The binder, a nanobody, covered a mixed surface on a flavodoxin-like domain-containing protein from Actinomycetes: several strands bearing polar, charged and hydrophobic side chains, flanked by loops rich in tyrosine and aspartate. All structures and effects on binding described here came from computer prediction, not from laboratory measurement.

Target: MTVHLTYGTATHTGSELAQLITERTGITFNSHDSYYRGKYEAADIPAGRVEIQPNTIPSDDGHDDLYTPNHPDIRTLLLISTSDPNRDLTTQLGSIDGLHPLTERAT

Starting binder: QVQLVESGGGLVQAGGSLRLSCAASGFEDSIKVMAWYRQAPGKEREWVAAIKLRRGSTKYADSVKGRFTISRDNAKNTVYLQMNSLKPEDTAVYYCYVIAENMYWGQGTQVTVSA

Predicted complex (target, then binder):
Amino acid sequence: MTVHLTYGTATHTGSELAQLITERTGITFNSHDSYYRGKYEAADIPAGRVEIQPNTIPSDDGHDDLYTPNHPDIRTLLLISTSDPNRDLTTQLGSIDGLHPLTERAT
Amino acid sequence: QVQLVESGGGLVQAGGSLRLSCAASGFEDSIKVMAWYRQAPGKEREWVAAIKLRRGSTKYADSVKGRFTISRDNAKNTVYLQMNSLKPEDTAVYYCYVIAENMYWGQGTQVTVSA
């Protein structure tokens, strides 16, 4: 069973959030620049993966959509997919001002 | 409950073709992007192709342009990767990747291209 935890922030950029998470958790992100999703940060963790991306979906026609339209104020998303949800990780994330849990889904 | 199911992988000689499928279920209308990634042994997972579902726009990694085509079934959350003119360097596990409210990975399907 895999758990998908989504957090969001209205105030931090992707690079700022990556730095804050690295400081709290030791997770080391790699930066990516994707043709279809723009710049994002990604890290593999022992039981899963963490990605940080904008809430906007880049569009070729200038009409950008949102990944989470129910949260239009959110600029940056933190996406966690893990088979071993770690209470230490969620506690460490709770120490980051302006970072809010949005959704949780299991697969 | 959401699910991603890849199929269509296998062993093929260089110059051959394969067609991969990824069926996404349980997402309703929430999927924004479907993509293919691949991972060869000892390497990072690399992006191959993507399709944005709202408008159907497609993008490809330079290494596969002209050889691979991503497409979707308009009535379903199913995408395909038609892989032509396959090379040994295309050998990898191919993963379906979905972006909705979060990221979702399939289990992967092995593609092996022999010289």

Residues are numbered sequentially along each chain, not by an antibody scheme. Every mutation was made in the binder.

## Mutant 1: N102W

Asn102 in CDR3 lay against the target's His4 and Leu79 and hydrogen-bonded to Thr6 and the Leu5 backbone. Introducing N102W sharply lowered the predicted affinity. The model could not place this mutant reliably, so its contacts were unknown. Tryptophan may have been too large for the site.

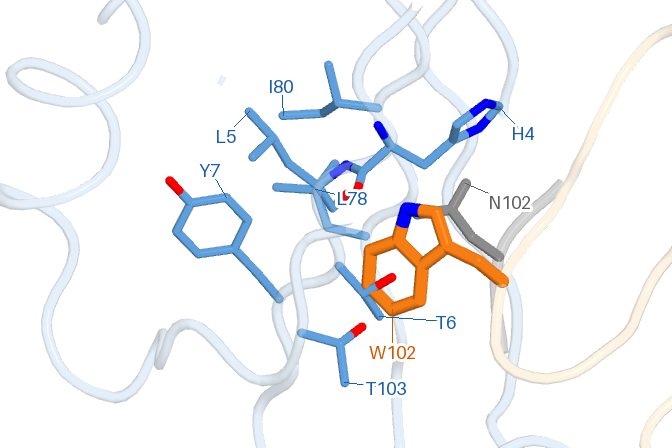
N102W laid onto the earlier design's pose near the target's His4, Leu5 and Thr6, with the old side chain gray, the new one orange and target residues blue. In every panel, a dashed line is a polar contact in that particular model; some don't hold up in repeat predictions, and the text doesn't count them.

## Mutant 2: K52I and I99Q

Lys52 in CDR2 hydrogen-bonded to the backbone of the target's Pro58, while Ile99 in CDR3 touched its Arg37 and Tyr67. In this model, K52I with I99Q appeared to leave the binder better at binding. Ile52 met the target's Ile57, and Gln99 kept the Tyr67 contact while hydrogen-bonding to Gln53. Either the hydrophobic pairing or the polar one could have helped. Both mutations were carried forward.

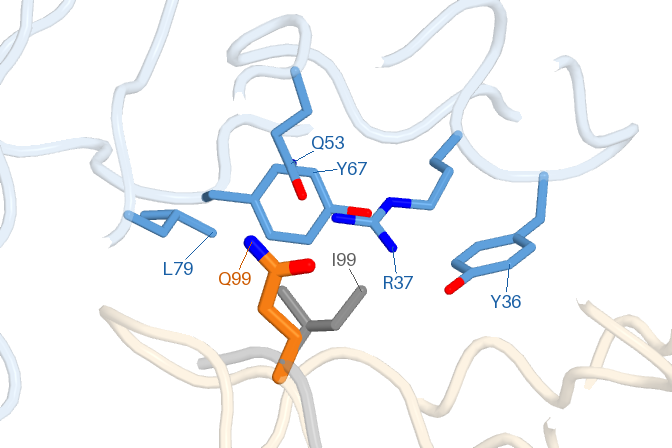
I99Q with the target's Arg37, Gln53 and Tyr67.

## Mutant 3: Y97V

Tyr97, at the base of CDR3, now only grazed the target's Tyr36, Arg37, Glu51 and Gln53. Y97V pushed predicted binding upward. Valine made no lasting target contact, but elsewhere the binder's Val2 reached the target's Arg105, and Glu44 hydrogen-bonded to its His32. Removing an underused ring may have let the surfaces settle together. Y97V was carried forward.

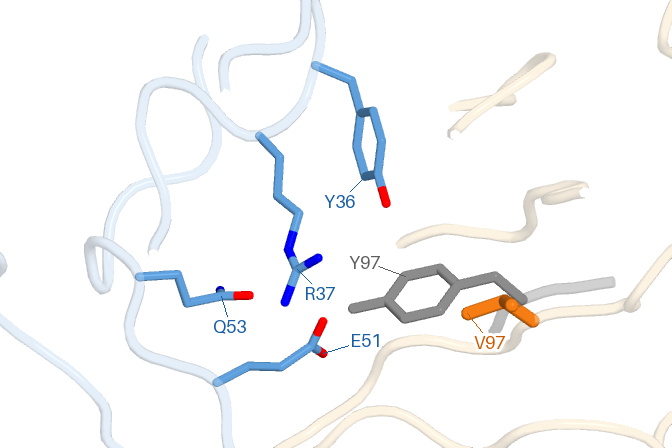
Y97V with the target's Tyr36, Arg37, Glu51 and Gln53.

## Mutant 4: V97Y and N102F

Val97 stood clear of the target, whereas Asn102 bonded to its Leu5 and Thr6. Relative to the best design so far, V97Y with N102F made the modelled interaction neither stronger nor weaker. Tyr97 hydrogen-bonded to the target's Arg37. Phe102 gave up asparagine's bonds and spread across the target's His4, Leu5, Thr103, Glu104 and Arg105, which possibly compensated. Neither mutation was kept.

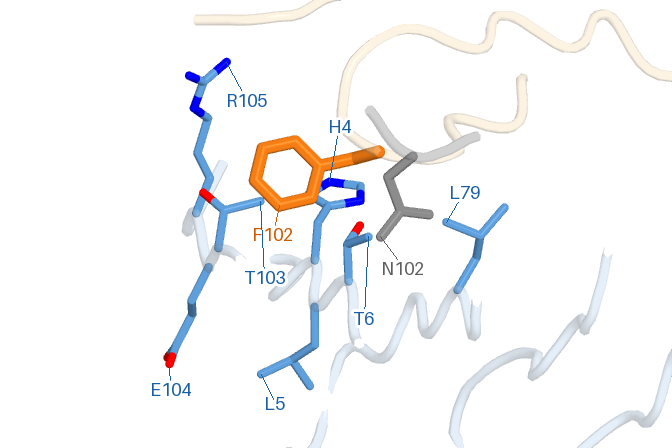
N102F with the target's His4, Leu5, Thr103, Glu104 and Arg105.

## Mutant 5: M103A

Met103 in CDR3 rested on the target's Arg37 and Leu79. The predicted verdict on M103A was a loss. Alanine only brushed those residues, probably because it was too short to fill the space between them.

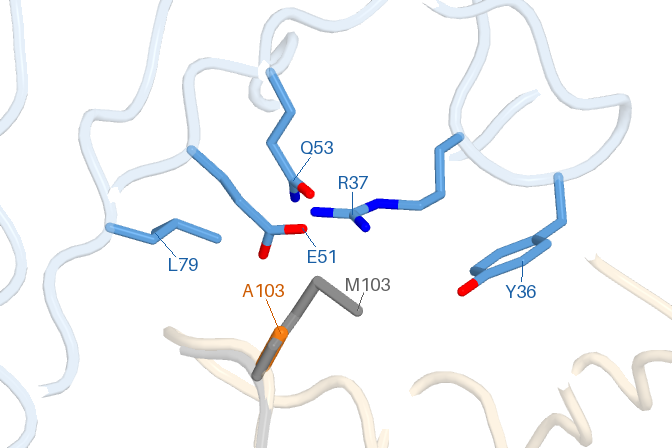
M103A with the target's Arg37, Glu51 and Leu79.

## Mutant 6: N102F and M103A

Asn102 bonded to the target's Leu5 and Thr6, and Met103 covered its Arg37 and Leu79. Introducing N102F with M103A greatly lowered the predicted affinity. Phe102 again spread toward the target's Thr103 and Arg105, while Ala103 made only a backbone hydrogen bond to its Ser81. The drop exceeded that for M103A alone, suggesting that phenylalanine was a poor substitute once the neighboring methionine was gone.

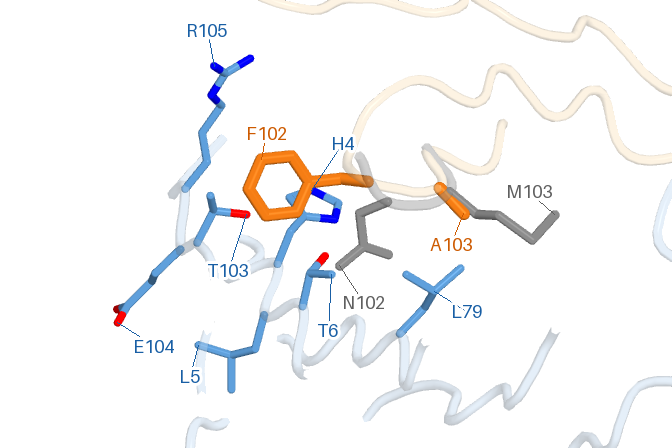
N102F and M103A with the target's His4, Thr6, Leu79 and Arg105.

## Mutant 7: A50P and S57G

In CDR2, Ala50 sat against the target's Tyr36, and Ser57 skimmed its Asp60. In this model, A50P with S57G appeared to leave the binder much worse at binding. Pro50 still touched Tyr36 and Gly57 had no stable contact, but the binder's Val33 lost Tyr36 and Gln99 lost its bond to the target's Gln53. Proline lacks a backbone NH and may have distorted the binder's strand, though it was not tested alone.

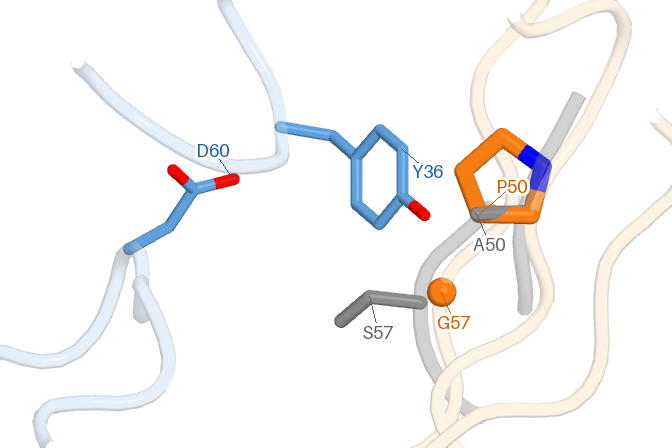
A50P and S57G with the target's Tyr36 and Asp60.

## Mutant 8: R54K

Arg54 in CDR2 touched the target's Asp65 and hydrogen-bonded to the His63 backbone. R54K left predicted binding essentially where it was. Lysine lost the hydrogen bond but stayed against Asp65, so a long, positive side chain seemed sufficient. Arginine was retained.

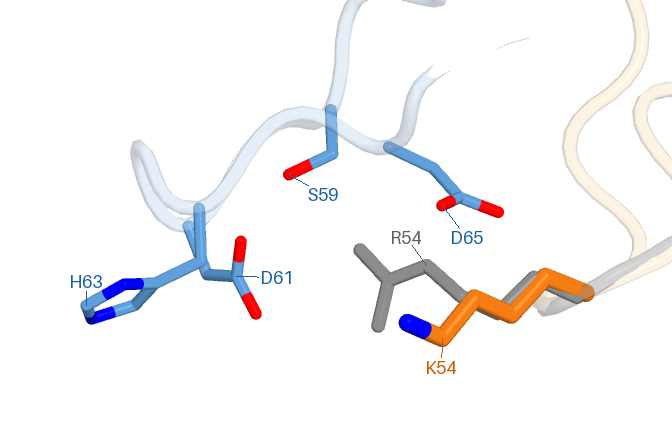
R54K with the target's His63 and Asp65.

## Mutant 9: S57I and N102A

Ser57 lay at the fringe by the target's Asp60, and Asn102 bonded to its Leu5 and Thr6. Relative to the best design so far, S57I with N102A weakened the modelled interaction. Ile57 hardly reached the target's Ser59 and Asp60, while Ala102 lost both hydrogen bonds and most of its packing. The emptied site at 102 was the likelier cause, although the mutations were not separated.

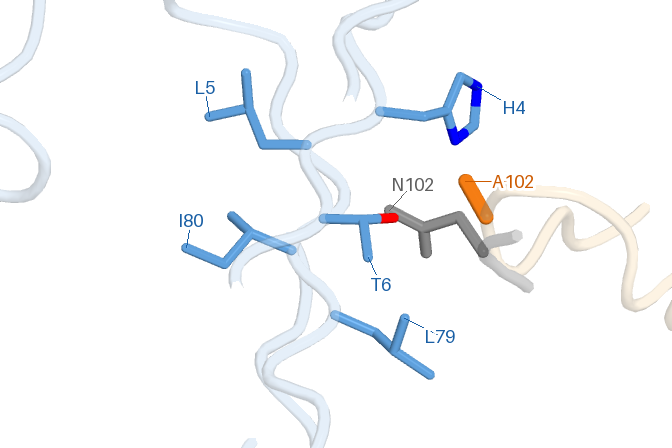
N102A with the target's His4, Leu5, Thr6 and Leu79.

## Mutant 10: A50Y and Q99D

Ala50 touched the target's Tyr36, while Gln99 bonded to its Gln53 and leaned on Tyr67. For A50Y with Q99D, the predicted verdict was a large loss. The binder adopted a different pose, with Tyr50 reaching the target's Tyr36, Ile57 and Pro58, and Asp99 hydrogen-bonding to Tyr36 and Tyr67. Either the added bulk or the new negative charge might have displaced it.

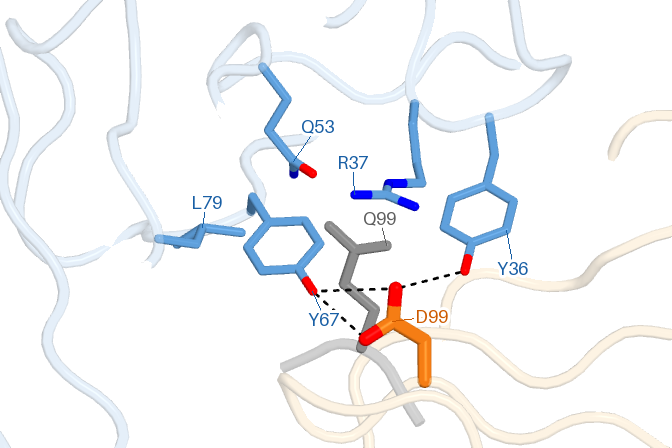
Q99D with the target's Tyr36, Gln53 and Tyr67.

## Mutant 11: A100S

Ala100 in CDR3 made only glancing contact with the target's Tyr67. Introducing A100S kept the predicted affinity about level. Serine remained just as peripheral, apparently finding no target partner for its hydroxyl, and was not adopted.

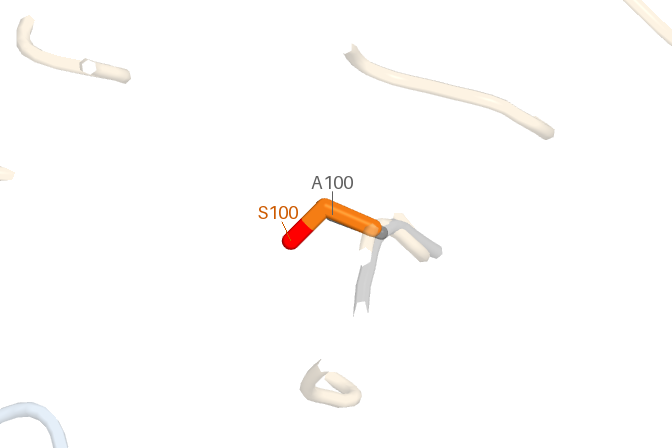
A100S, with no target residue close enough to be drawn.

## Mutant 12: M103L

Met103 packed against the target's Arg37 and Leu79. In this model, M103L appeared to leave the binder no better or worse at binding. Leucine kept both contacts, touched the target's Glu51 and made a backbone hydrogen bond to its His4. Together with M103A, this suggested that hydrophobic bulk mattered more than methionine itself. Met103 stayed.

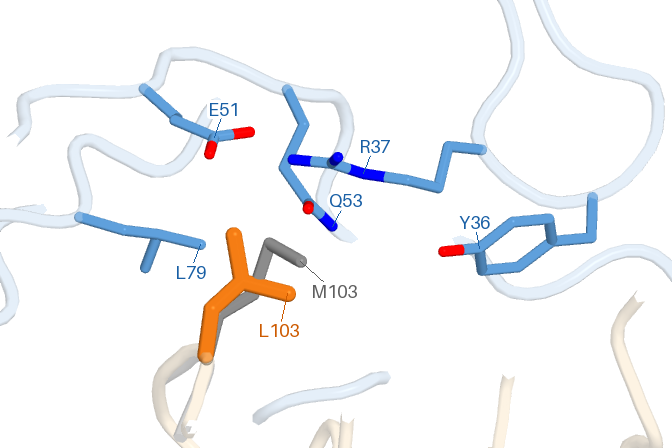
M103L with the target's Arg37, Glu51 and Leu79.

## Mutant 13: R55K and S57G

Arg55 in CDR2 formed a salt bridge with the target's Asp61, and Ser57 grazed its Asp60. R55K with S57G barely moved predicted binding, and the pair was set aside. Lysine preserved the bridge, and glycine remained marginal. Tolerance of S57G here pointed to proline as the main problem in mutant 7.

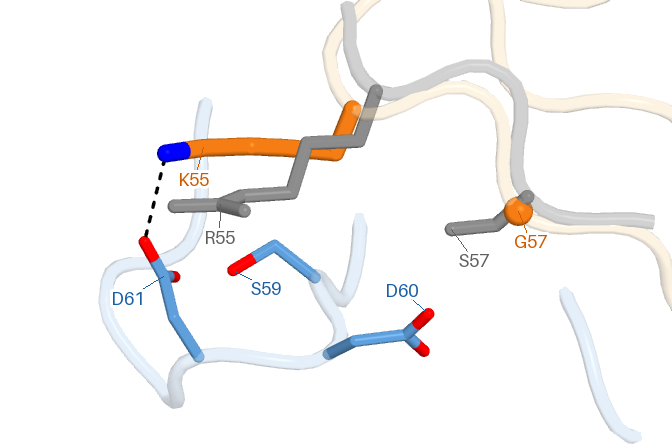
R55K and S57G with the target's Ser59, Asp60 and Asp61.

## Mutant 14: V33I

Val33 in CDR1 lay against the target's Tyr36. Relative to the best design so far, V33I made the modelled interaction weaker. Isoleucine kept Tyr36 and also reached the target's Tyr67, so the contacts did not explain the decline.

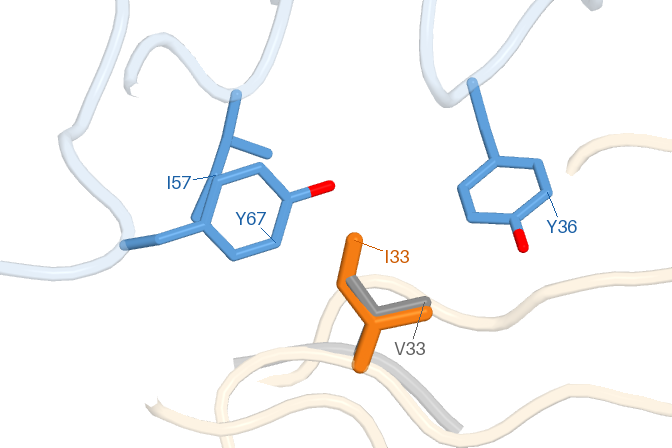
V33I with the target's Tyr36, Ile57 and Tyr67.

## Mutant 15: N102H

Asn102 touched the target's His4 and Leu79 and bonded to Leu5 and Thr6. The predicted verdict on N102H was neutral. Histidine preserved the packing and hydrogen-bonded to the backbone at the target's Leu5 and Ile80. Its compact polar ring probably filled asparagine's role, but Asn102 was kept.

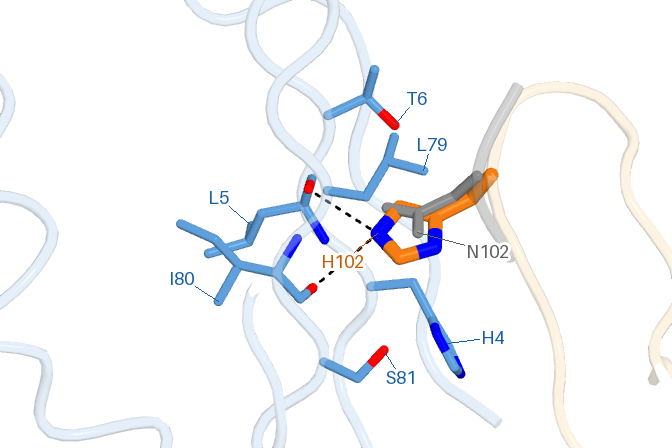
N102H with the target's His4, Leu5, Thr6, Leu79 and Ile80.

## Mutant 16: R55K

Arg55 both packed against the target's Asp61 and paired with its charge. Introducing R55K alone left the predicted affinity about the same. Lysine lost the packing but held the salt bridge, suggesting that either basic residue could serve. Arg55 remained.

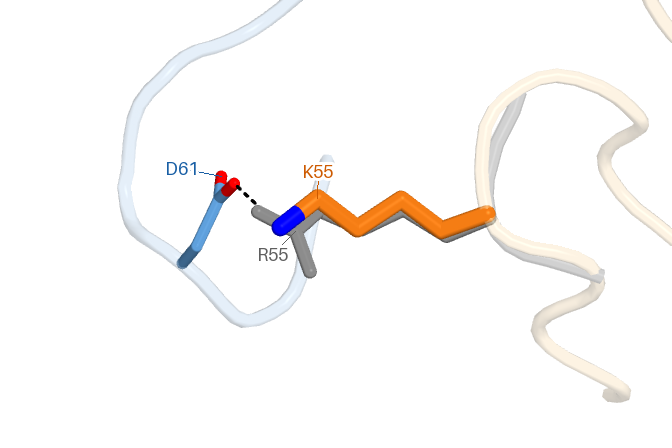
R55K with the target's Asp61.

## Mutant 17: A35W

Ala35 in CDR1 scarcely reached the target's Tyr36. In this model, A35W appeared to leave binding neither better nor worse. Tryptophan pressed against Tyr36, but the binder's Val33 lost that contact and Tyr37 lost its hydrogen bond to the target's Arg37. The ring seemed to trade one contact for another and was not kept.

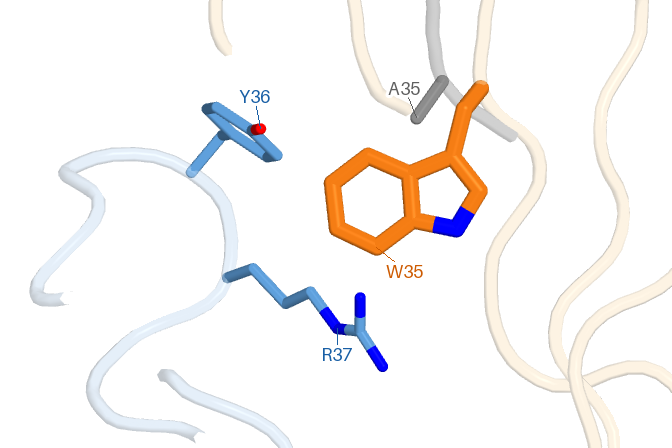
A35W with the target's Tyr36 and Arg37.

## The resulting design

The best design overall was mutant 3, carrying K52I, Y97V and I99Q. It was predicted to bind far better than the starting binder, with a confidently modelled interface.

Final binder: QVQLVESGGGLVQAGGSLRLSCAASGFEDSIKVMAWYRQAPGKEREWVAAIILRRGSTKYADSVKGRFTISRDNAKNTVYLQMNSLKPEDTAVYYCVVQAENMYWGQGTQVTVSA

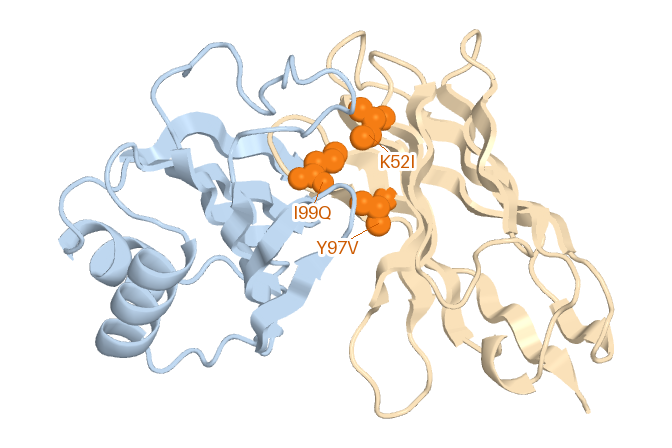
The whole final complex, with the target pale blue, the binder pale orange and side chains that differ from the start as orange spheres.

## What the target wants from a binder

The predictions favored a CDR3 fitted closely to the target's strands. Binder position 102 suited a compact hydrogen-bonding residue, asparagine or histidine, beside the target's Leu5 and Thr6. Position 103 needed a sizeable hydrophobic side chain, methionine or leucine, over the target's Arg37 and Leu79. Valine was preferred to tyrosine at 97, and Ile52 and Gln99 were favored as a pair, facing the target's Ile57 and Gln53.

The target's Tyr36 was cradled by the binder's Val33, Tyr37, Trp47 and Ala50, while its acidic loop accepted arginine or lysine at binder positions 54 and 55. The predictions argued against tryptophan at 102, alanine at 103 and isoleucine at 33. Less certainly, since they came only in pairs, they also disfavored proline or tyrosine at 50, aspartate at 99 and alanine at 102.